The target is a SinR family protein from Clostridium, shown as a sequence that may be one domain of it: MSIYLITYHLREDNENCGCGNDEHHHHNDANLIRKIKSLGAWAHFMPSSFLIHTSMNINELLKDLKSIVSEKDLIFVSKIDSKTSASLTPEVLDWIEKKENN

The starting design is an 86-residue minibinder: SREAEEILKRLKSTFKSKGLPFLVIGDPEKSVSIIYLYKDSVLNIDEELAKMFKKLIKARALKVLFGKDGITEKEKEEFWKKVESQ

Predicted structure:
Amino acid sequence: MSIYLITYHLREDNENCGCGNDEHHHHNDANLIRKIKSLGAWAHFMPSSFLIHTSMNINELLKDLKSIVSEKDLIFVSKIDSKTSASLTPEVLDWIEKKENN
Amino acid sequence: SREAEEILKRLKSTFKSKGLPFLVIGDPEKSVSIIYLYKDSVLNIDEELAKMFKKLIKARALKVLFGKDGITEKEKEEFWKKVESQ
């Protein structure tokens, strides 16, 4: 099993909406988030970034995520480990160490 | 439950809009998610957020842990007091 970082930027149509000045209408990240959370144990550690622990290889993973987003959206996926990762949030590193030792 | 999922989504959105730090972890095979709260988030829990935490904890949808960033036992106690008073 491997740990992947998934980070994304979904393009949104920025329109003035009736919902308020500080809140943006979304954008289909709900479908992407649901997909990511289905793939294995997960950590949502930044607004558009997840860690997952899965048996999928990176090519299978990217194909799966690509099927949910549009051509204009940006996704980056990288296999990571605790030896080459750093965080100001120690609980994120603790999660990585715990999963890689399974 | 769908209601618990909507409340958790709203809680995350409120944290994001206020710039409050958090980490959520979960597993598709488990019904409960775990949130790590950091000092700035613990100190800035208002009535609206406390209500959301109480509902999620009562529904067994969320478990609260605290980050390793100098949160004192008194600060944790005050957080729980706010949540339990809802």
């Amino acid at each position: 099993m491997s740990i992947y970082l998934i980070t994304y930027h979904l393009r949104e149509d920025n329109e003035n909406c009736g919902c308020g000045n500080d809140e943006h209408h979304h954008h289909n990240d709900a479908n992407l988030i649901r997909k990511i959370k289905s793939l294995g144990a997960w950590a949502h550690f930044m607004p558009s970034s997840f860690l997952i622990h899965t048996s999928m290889n990176i090519n299978e993973l990217l194909k799966d995520l690509k099927s949910i987003v549009s051509e204009k959206d940006l996704i980056f996926v990288s296999k990571i480990d605790s030896k080459t990762s750093a965080s100001l949030t120690p609980e994120v590193l603790d999660w990585i160490e715990k999963k890689e030792n399974n | 439950s769908r209601e618990a999922e909507e409340i958790l989504k709203r809680l995350k959105s409120t944290f994001k809009s206020k710039g409050l730090p958090f980490l959520v972890i979960g597993d598709p095979e488990k019904s409960v998610s775990i949130i790590y709260l950091y000092k700035d988030s613990v100190l800035n829990i208002d009535e609206e957020l406390a209500k959301m935490f109480k509902k999620l904890i009562k529904a067994r949808a969320l478990k609260v842990l605290f980050g390793k960033d100098g949160i004192t036992e008194k600060e944790k106690e005050e957080f729980w007091k706010k949540v339990e008073s809802q």

The site centers on the target strand from A41 to M46. The binder's first strand pairs with it, through backbone hydrogen bonds from V24 to target H44 and from G26 to target W42. On one side, the binder's first helix lies near target K37 and P47. On the other, binder L23, I25, Y36, Y38 and K68 meet the target helix bearing E91, V92, D94 and W95.

All structures here are computed, so every effect on binding is a prediction rather than a measurement. Each variant is compared with the parent, the best design up to that point, and mutations always refer to the binder.

What does K16W/G26V/P28Q do to the starting design?

It is predicted to impair binding severely. In the parent, K16 rests against target P47, G26 pairs with target W42, and P28 lies on target S38 and G40. The variant cannot be placed reliably. Valine may crowd the paired strands where glycine fits, but no single mutation can be blamed.

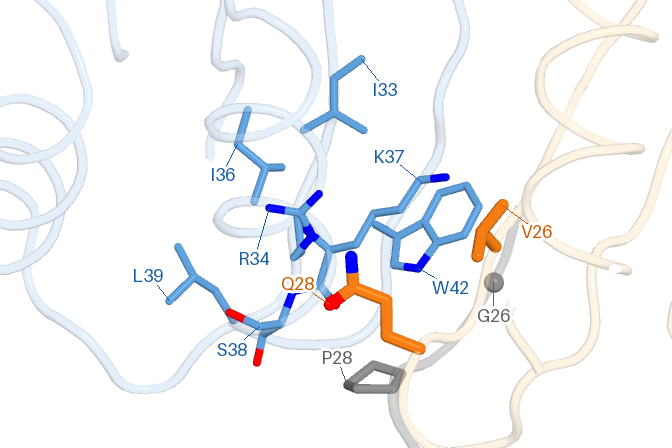
P28Q and G26V are laid onto the parent's pose near target K37, S38 and W42, with old side chains gray, new ones orange and target residues blue. These views use one predicted model apiece and draw its polar contacts as dashes; some don't hold up in repeat predictions, and the text doesn't count them.

How does S13N/I25V/P28L compare?

The modelled interface deteriorates. N13, in the first helix, only grazes target H26, while V25 keeps the contacts with target A43 and W95, and L28 those with target S38 and G40. A smaller strand side chain or a looser loop without proline could be responsible, though the effects are not separated.

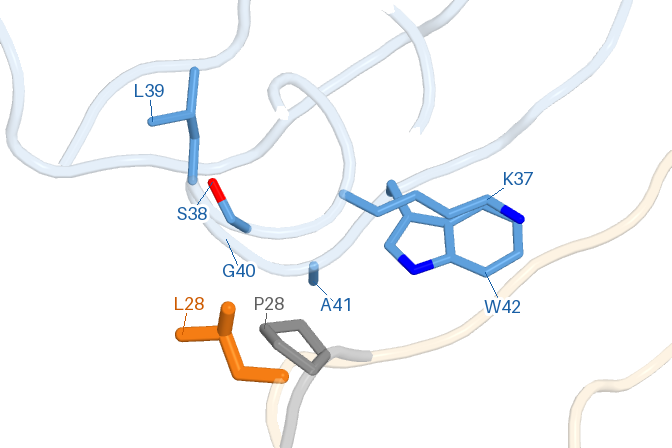
P28L is shown beside target S38, G40 and A41.

What happens with K16F?

Binding is predicted to improve, and this variant becomes the parent. Lysine at this helix position meets only target P47, whereas phenylalanine covers H44, M46 and P47. Binder K12 also settles against target H44. The ring probably helps by burying more of this largely nonpolar patch.

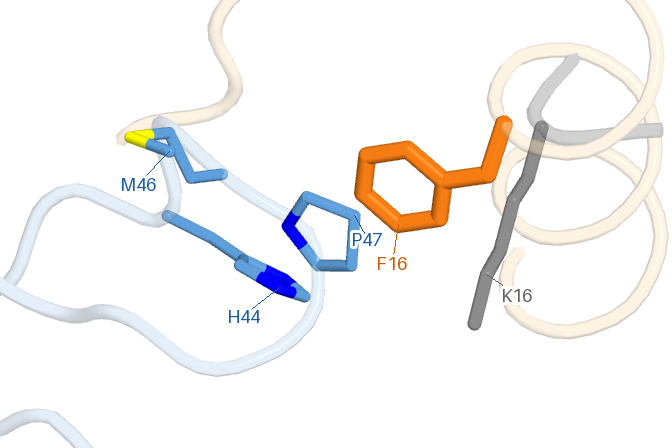
K16F is shown with target H44, M46 and P47.

What about Y36H, in the second strand?

This variant is less likely to bind, by the model. Both rings lie against target E91, so the contacts do not explain the difference. The smaller histidine may cover that residue less fully.

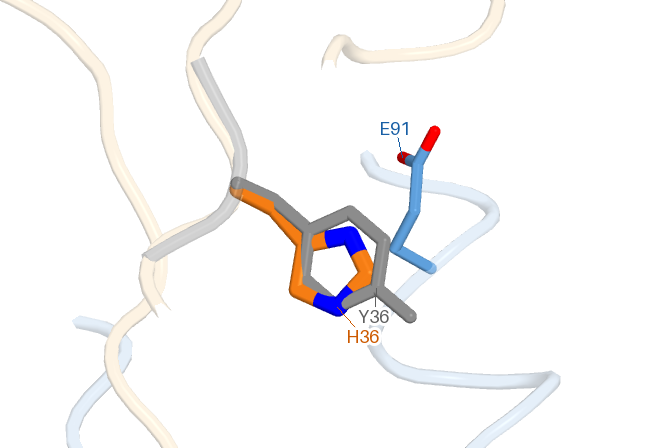
Y36H appears next to target E91.

How does the complex respond to V24A?

The mutation is predicted to destabilize it. Alanine keeps the backbone hydrogen bond to target H44 but loses valine's packing against target W42, and binder K12 no longer rests on H44. Strand pairing seems to benefit from a side chain large enough to reach the tryptophan.

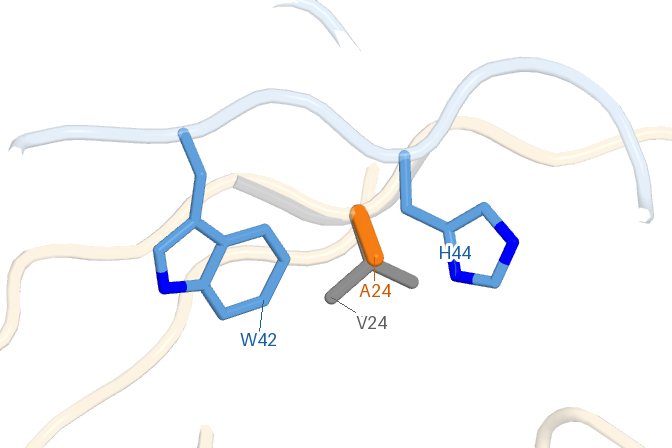
V24A is drawn with target W42 and H44.

What is the effect of Y38H, in the loop after the second strand?

The modelled interface deteriorates sharply. Tyrosine lies against target T89 and E91 and hydrogen-bonds to E91. Histidine keeps a hydrogen bond there but packs against target T89 and P90. Elsewhere, binder L23 gains contact with target A43, and binder D27 loses target A41. The shorter ring may require a less favorable seating of the binder.

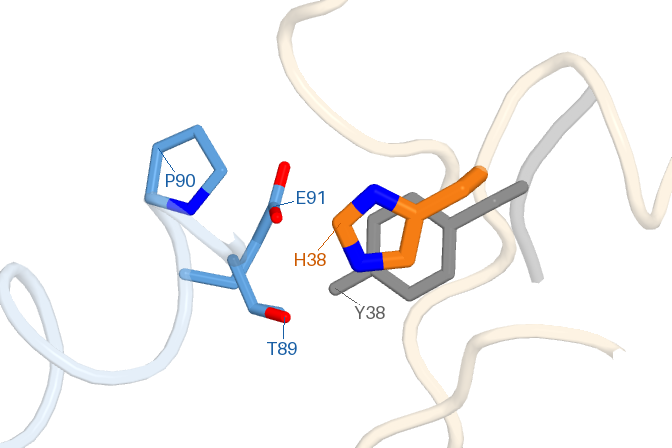
Y38H is shown with target T89, P90 and E91.

How does I25F fare in the first strand?

It is predicted to impair binding. Phenylalanine touches target A43 and W95 as isoleucine does, but the salt bridge from binder K68 to target D94 disappears. The bulkier ring may push the binder away from that target helix.

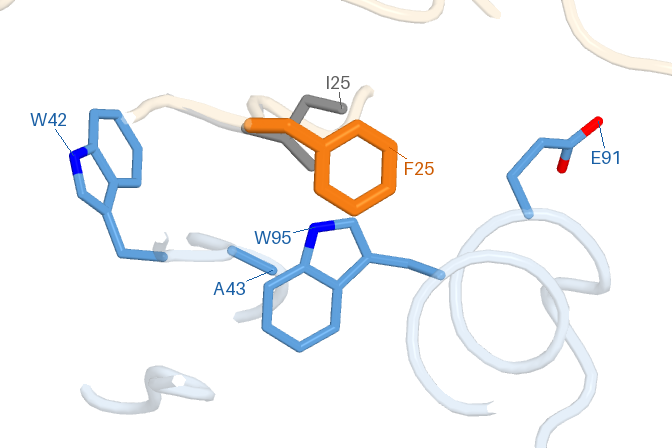
I25F appears among target W42, A43, E91 and W95.

What does F22H change?

Predicted binding stays about the same, and the parent is kept. Phenylalanine, early in the first strand, only brushes target F45, and histidine makes no lasting contact, so little appears to be lost.

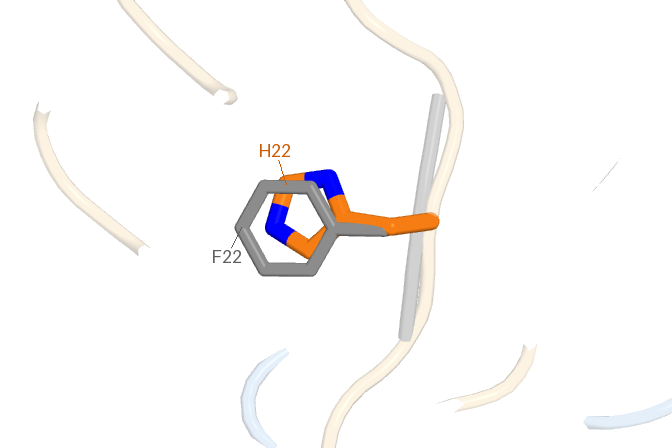
F22H is shown with no target residue close enough to draw.

What comes of combining K9A/F22K/G26E?

The variant is far less likely to bind, by the model, and has no dependable docked arrangement. In the parent, K9 and F22 hardly engage the target, while G26 pairs with target W42. A charged side chain forced into that pairing is a plausible cause, although G26E is not tested alone.

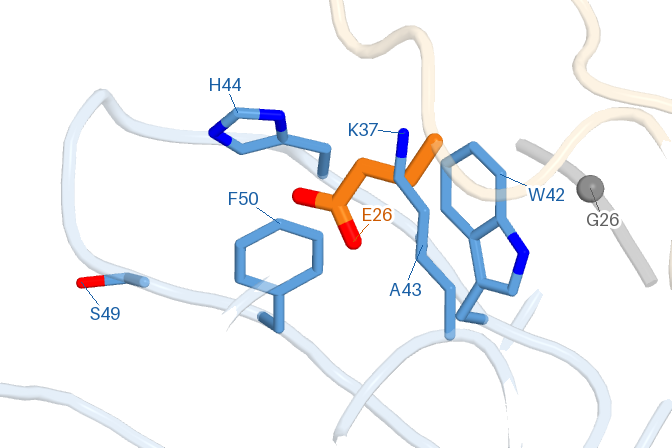
G26E is laid onto the parent's pose near target W42, A43 and H44.

And V24Y/I25F/G67R?

Together they are predicted to destabilize the complex greatly, leaving its geometry uncertain. The parent's V24 meets target W42, I25 meets target A43 and W95, and G67 skims target E91. I25F is already unfavorable alone, and a second large ring may overcrowd the strand. The arginine's share is unknown.

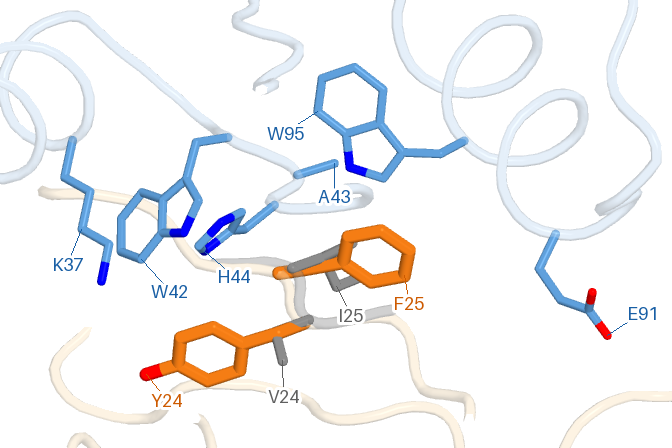
V24Y and I25F are drawn with target W42, A43, H44 and W95.

What does F22V change?

The modelled interface improves, and F22V joins K16F in the parent. Valine lightly touches target H44 as well as F45, which hardly explains the gain. Its branched side chain favors strand conformations, so it may help hold the pairing strand in shape.

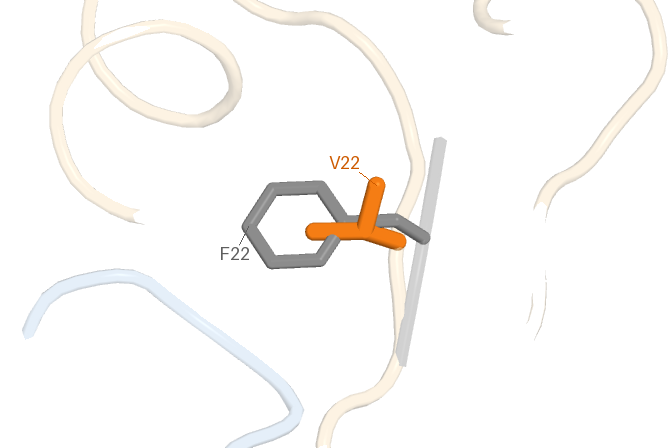
F22V is shown with no target residue near enough to include.

How does F16Y compare with this parent?

The mutation is predicted to impair binding. Tyrosine covers target H44, M46 and P47, just as phenylalanine does. Its hydroxyl gains no hydrogen bond to the target in this variant, so partly burying it may carry a cost.

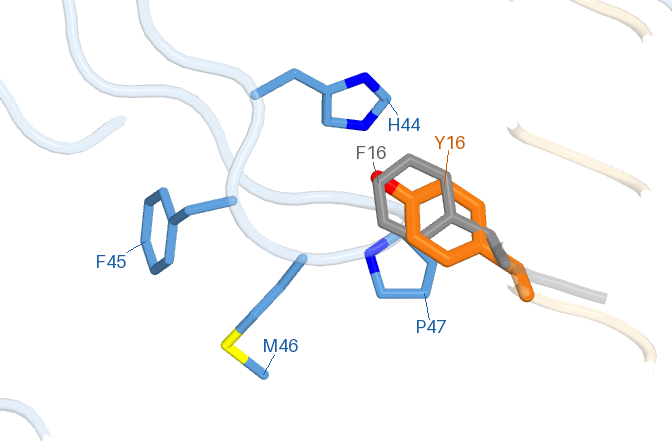
F16Y appears beside target H44, F45, M46 and P47.

What follows from the loop mutation G67Q?

By the model, the variant is less likely to bind. Both residues make only glancing contact with target E91, leaving the result unexplained at the interface. Glycine may permit a loop shape that glutamine adopts less easily.

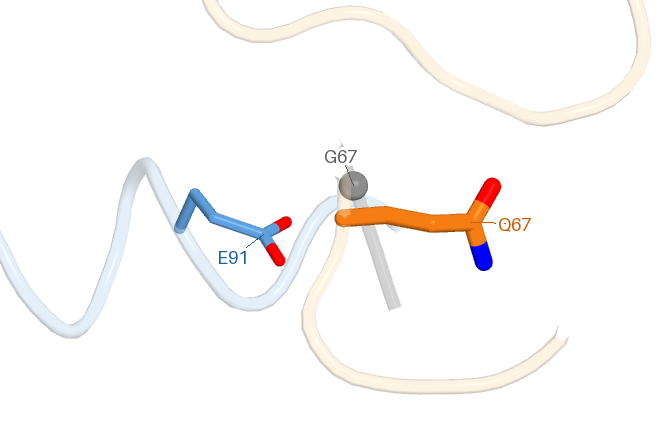
G67Q is shown near target E91.

What happens with I25Y?

The modelled interface deteriorates markedly, although tyrosine still meets target A43 and W95. As with phenylalanine, a ring probably fits this spot less well than isoleucine, and a hydroxyl in nonpolar surroundings may add to the penalty.

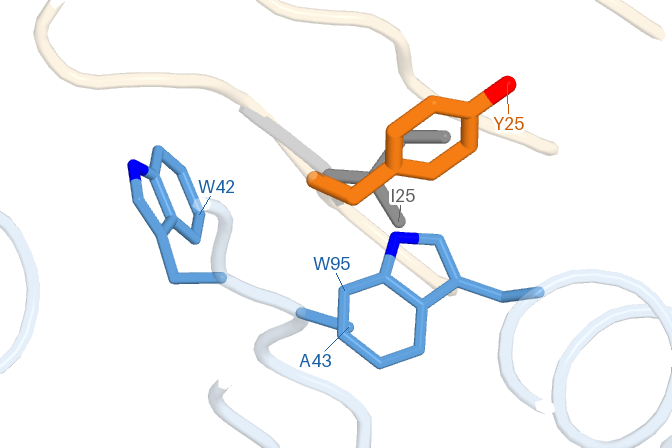
I25Y is drawn with target W42, A43 and W95.

How does F16K/L23D/P28F fare?

It is predicted to impair binding severely, and no trustworthy placement emerges. F16K removes the ring from target H44, M46 and P47, while P28F puts bulk where proline meets target S38 and G40. L23D replaces a leucine lying on target F45, E91 and V92 with a charge that E91 could repel. Any of these may contribute.

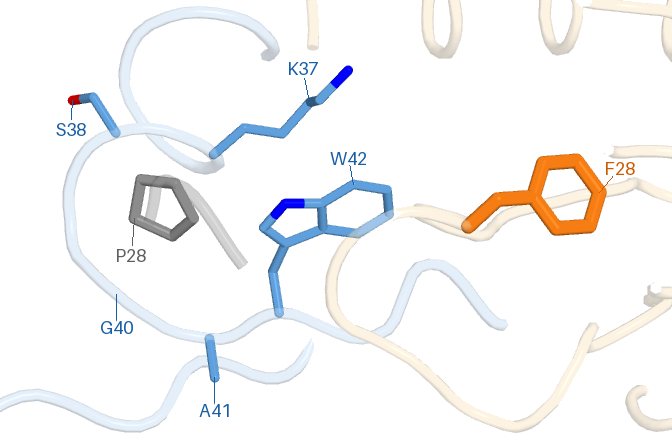
P28F is laid onto the parent's pose beside target S38, G40 and A41.

What comes of K9D/K12T/F16Y?

The combination is predicted to stabilize the complex and becomes the parent. K9 only grazes target A30, whereas D9 forms a salt bridge with target K37. T12 gives up lysine's hydrogen bond to target H44 but still packs there, and it removes a positive charge near K37. Y16 keeps the ring's contacts and now hydrogen-bonds to the backbone of target H44 and M46. Binder R2 ends up near the like-charged target R34. Since F16Y alone is unfavorable, better charge matching around K37 is a likely contributor, though neither K9D nor K12T is isolated.

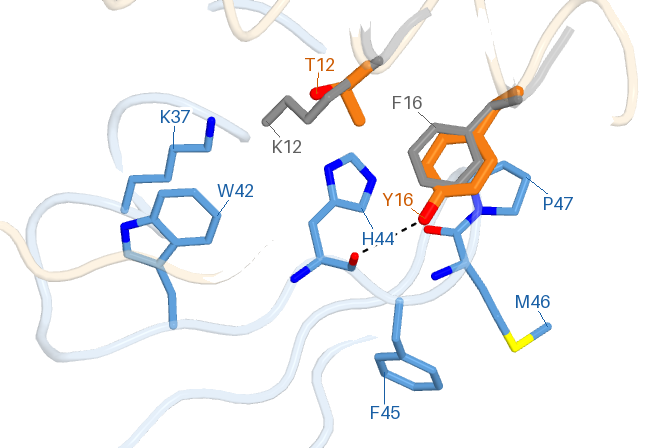
F16Y and K12T are shown with target K37, H44, M46 and P47.

What does Y16F do in this setting?

Predicted binding is essentially unchanged, so the parent keeps Y16. Phenylalanine loses the hydrogen bonds to the target backbone but adds target F45 to its contacts. Binder K68 also loses its backbone hydrogen bond to target E91 and its salt bridge with D94. The tie suggests that the ring matters more than the hydroxyl.

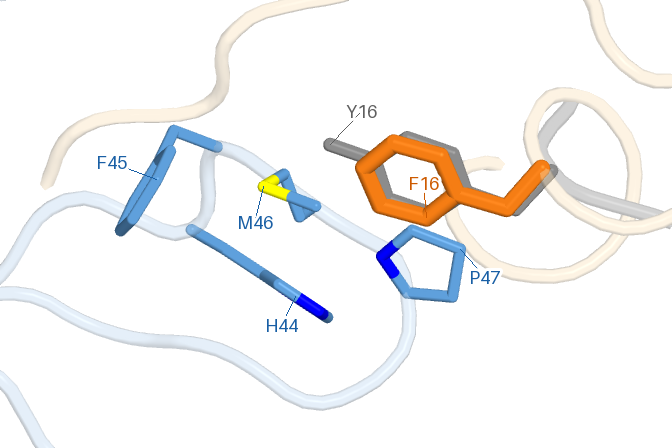
Y16F appears with target H44, F45, M46 and P47.

Which design is best overall?

It carries K9D/K12T/K16Y/F22V relative to the start. By the model it is far more likely to bind than the starting design, and its interface is predicted with confidence.

Its sequence is: SREAEEILDRLTSTFYSKGLPVLVIGDPEKSVSIIYLYKDSVLNIDEELAKMFKKLIKARALKVLFGKDGITEKEKEEFWKKVESQ

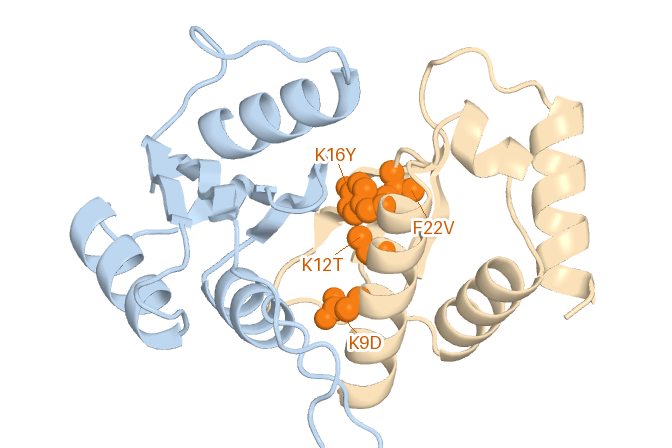
The whole final complex is shown with the target pale blue, the binder pale orange and the side chains that differ from the start as orange spheres.

What does this target want from a binder?

The predictions favor a strand paired with target W42 and H44 and lined with aliphatic side chains: binder L23 against target F45 and V92, V24 against target W42, and I25 against target A43 and W95. Valine suits binder position 22. G26 and P28 seem best retained, although they are changed only alongside other mutations.

On the binder's first helix, the predictions favor an aromatic ring at 16 over target H44, M46 and P47, with an acidic residue at 9 and a small neutral one at 12 near target K37. Around target E91 they favor tyrosines at binder 36 and 38 and glycine at 67, with K68 reaching target D94. They disfavor rings at binder 25, alanine at 24, histidine at 36 or 38, and combinations that bring bulk or charge into the core of the paired strand.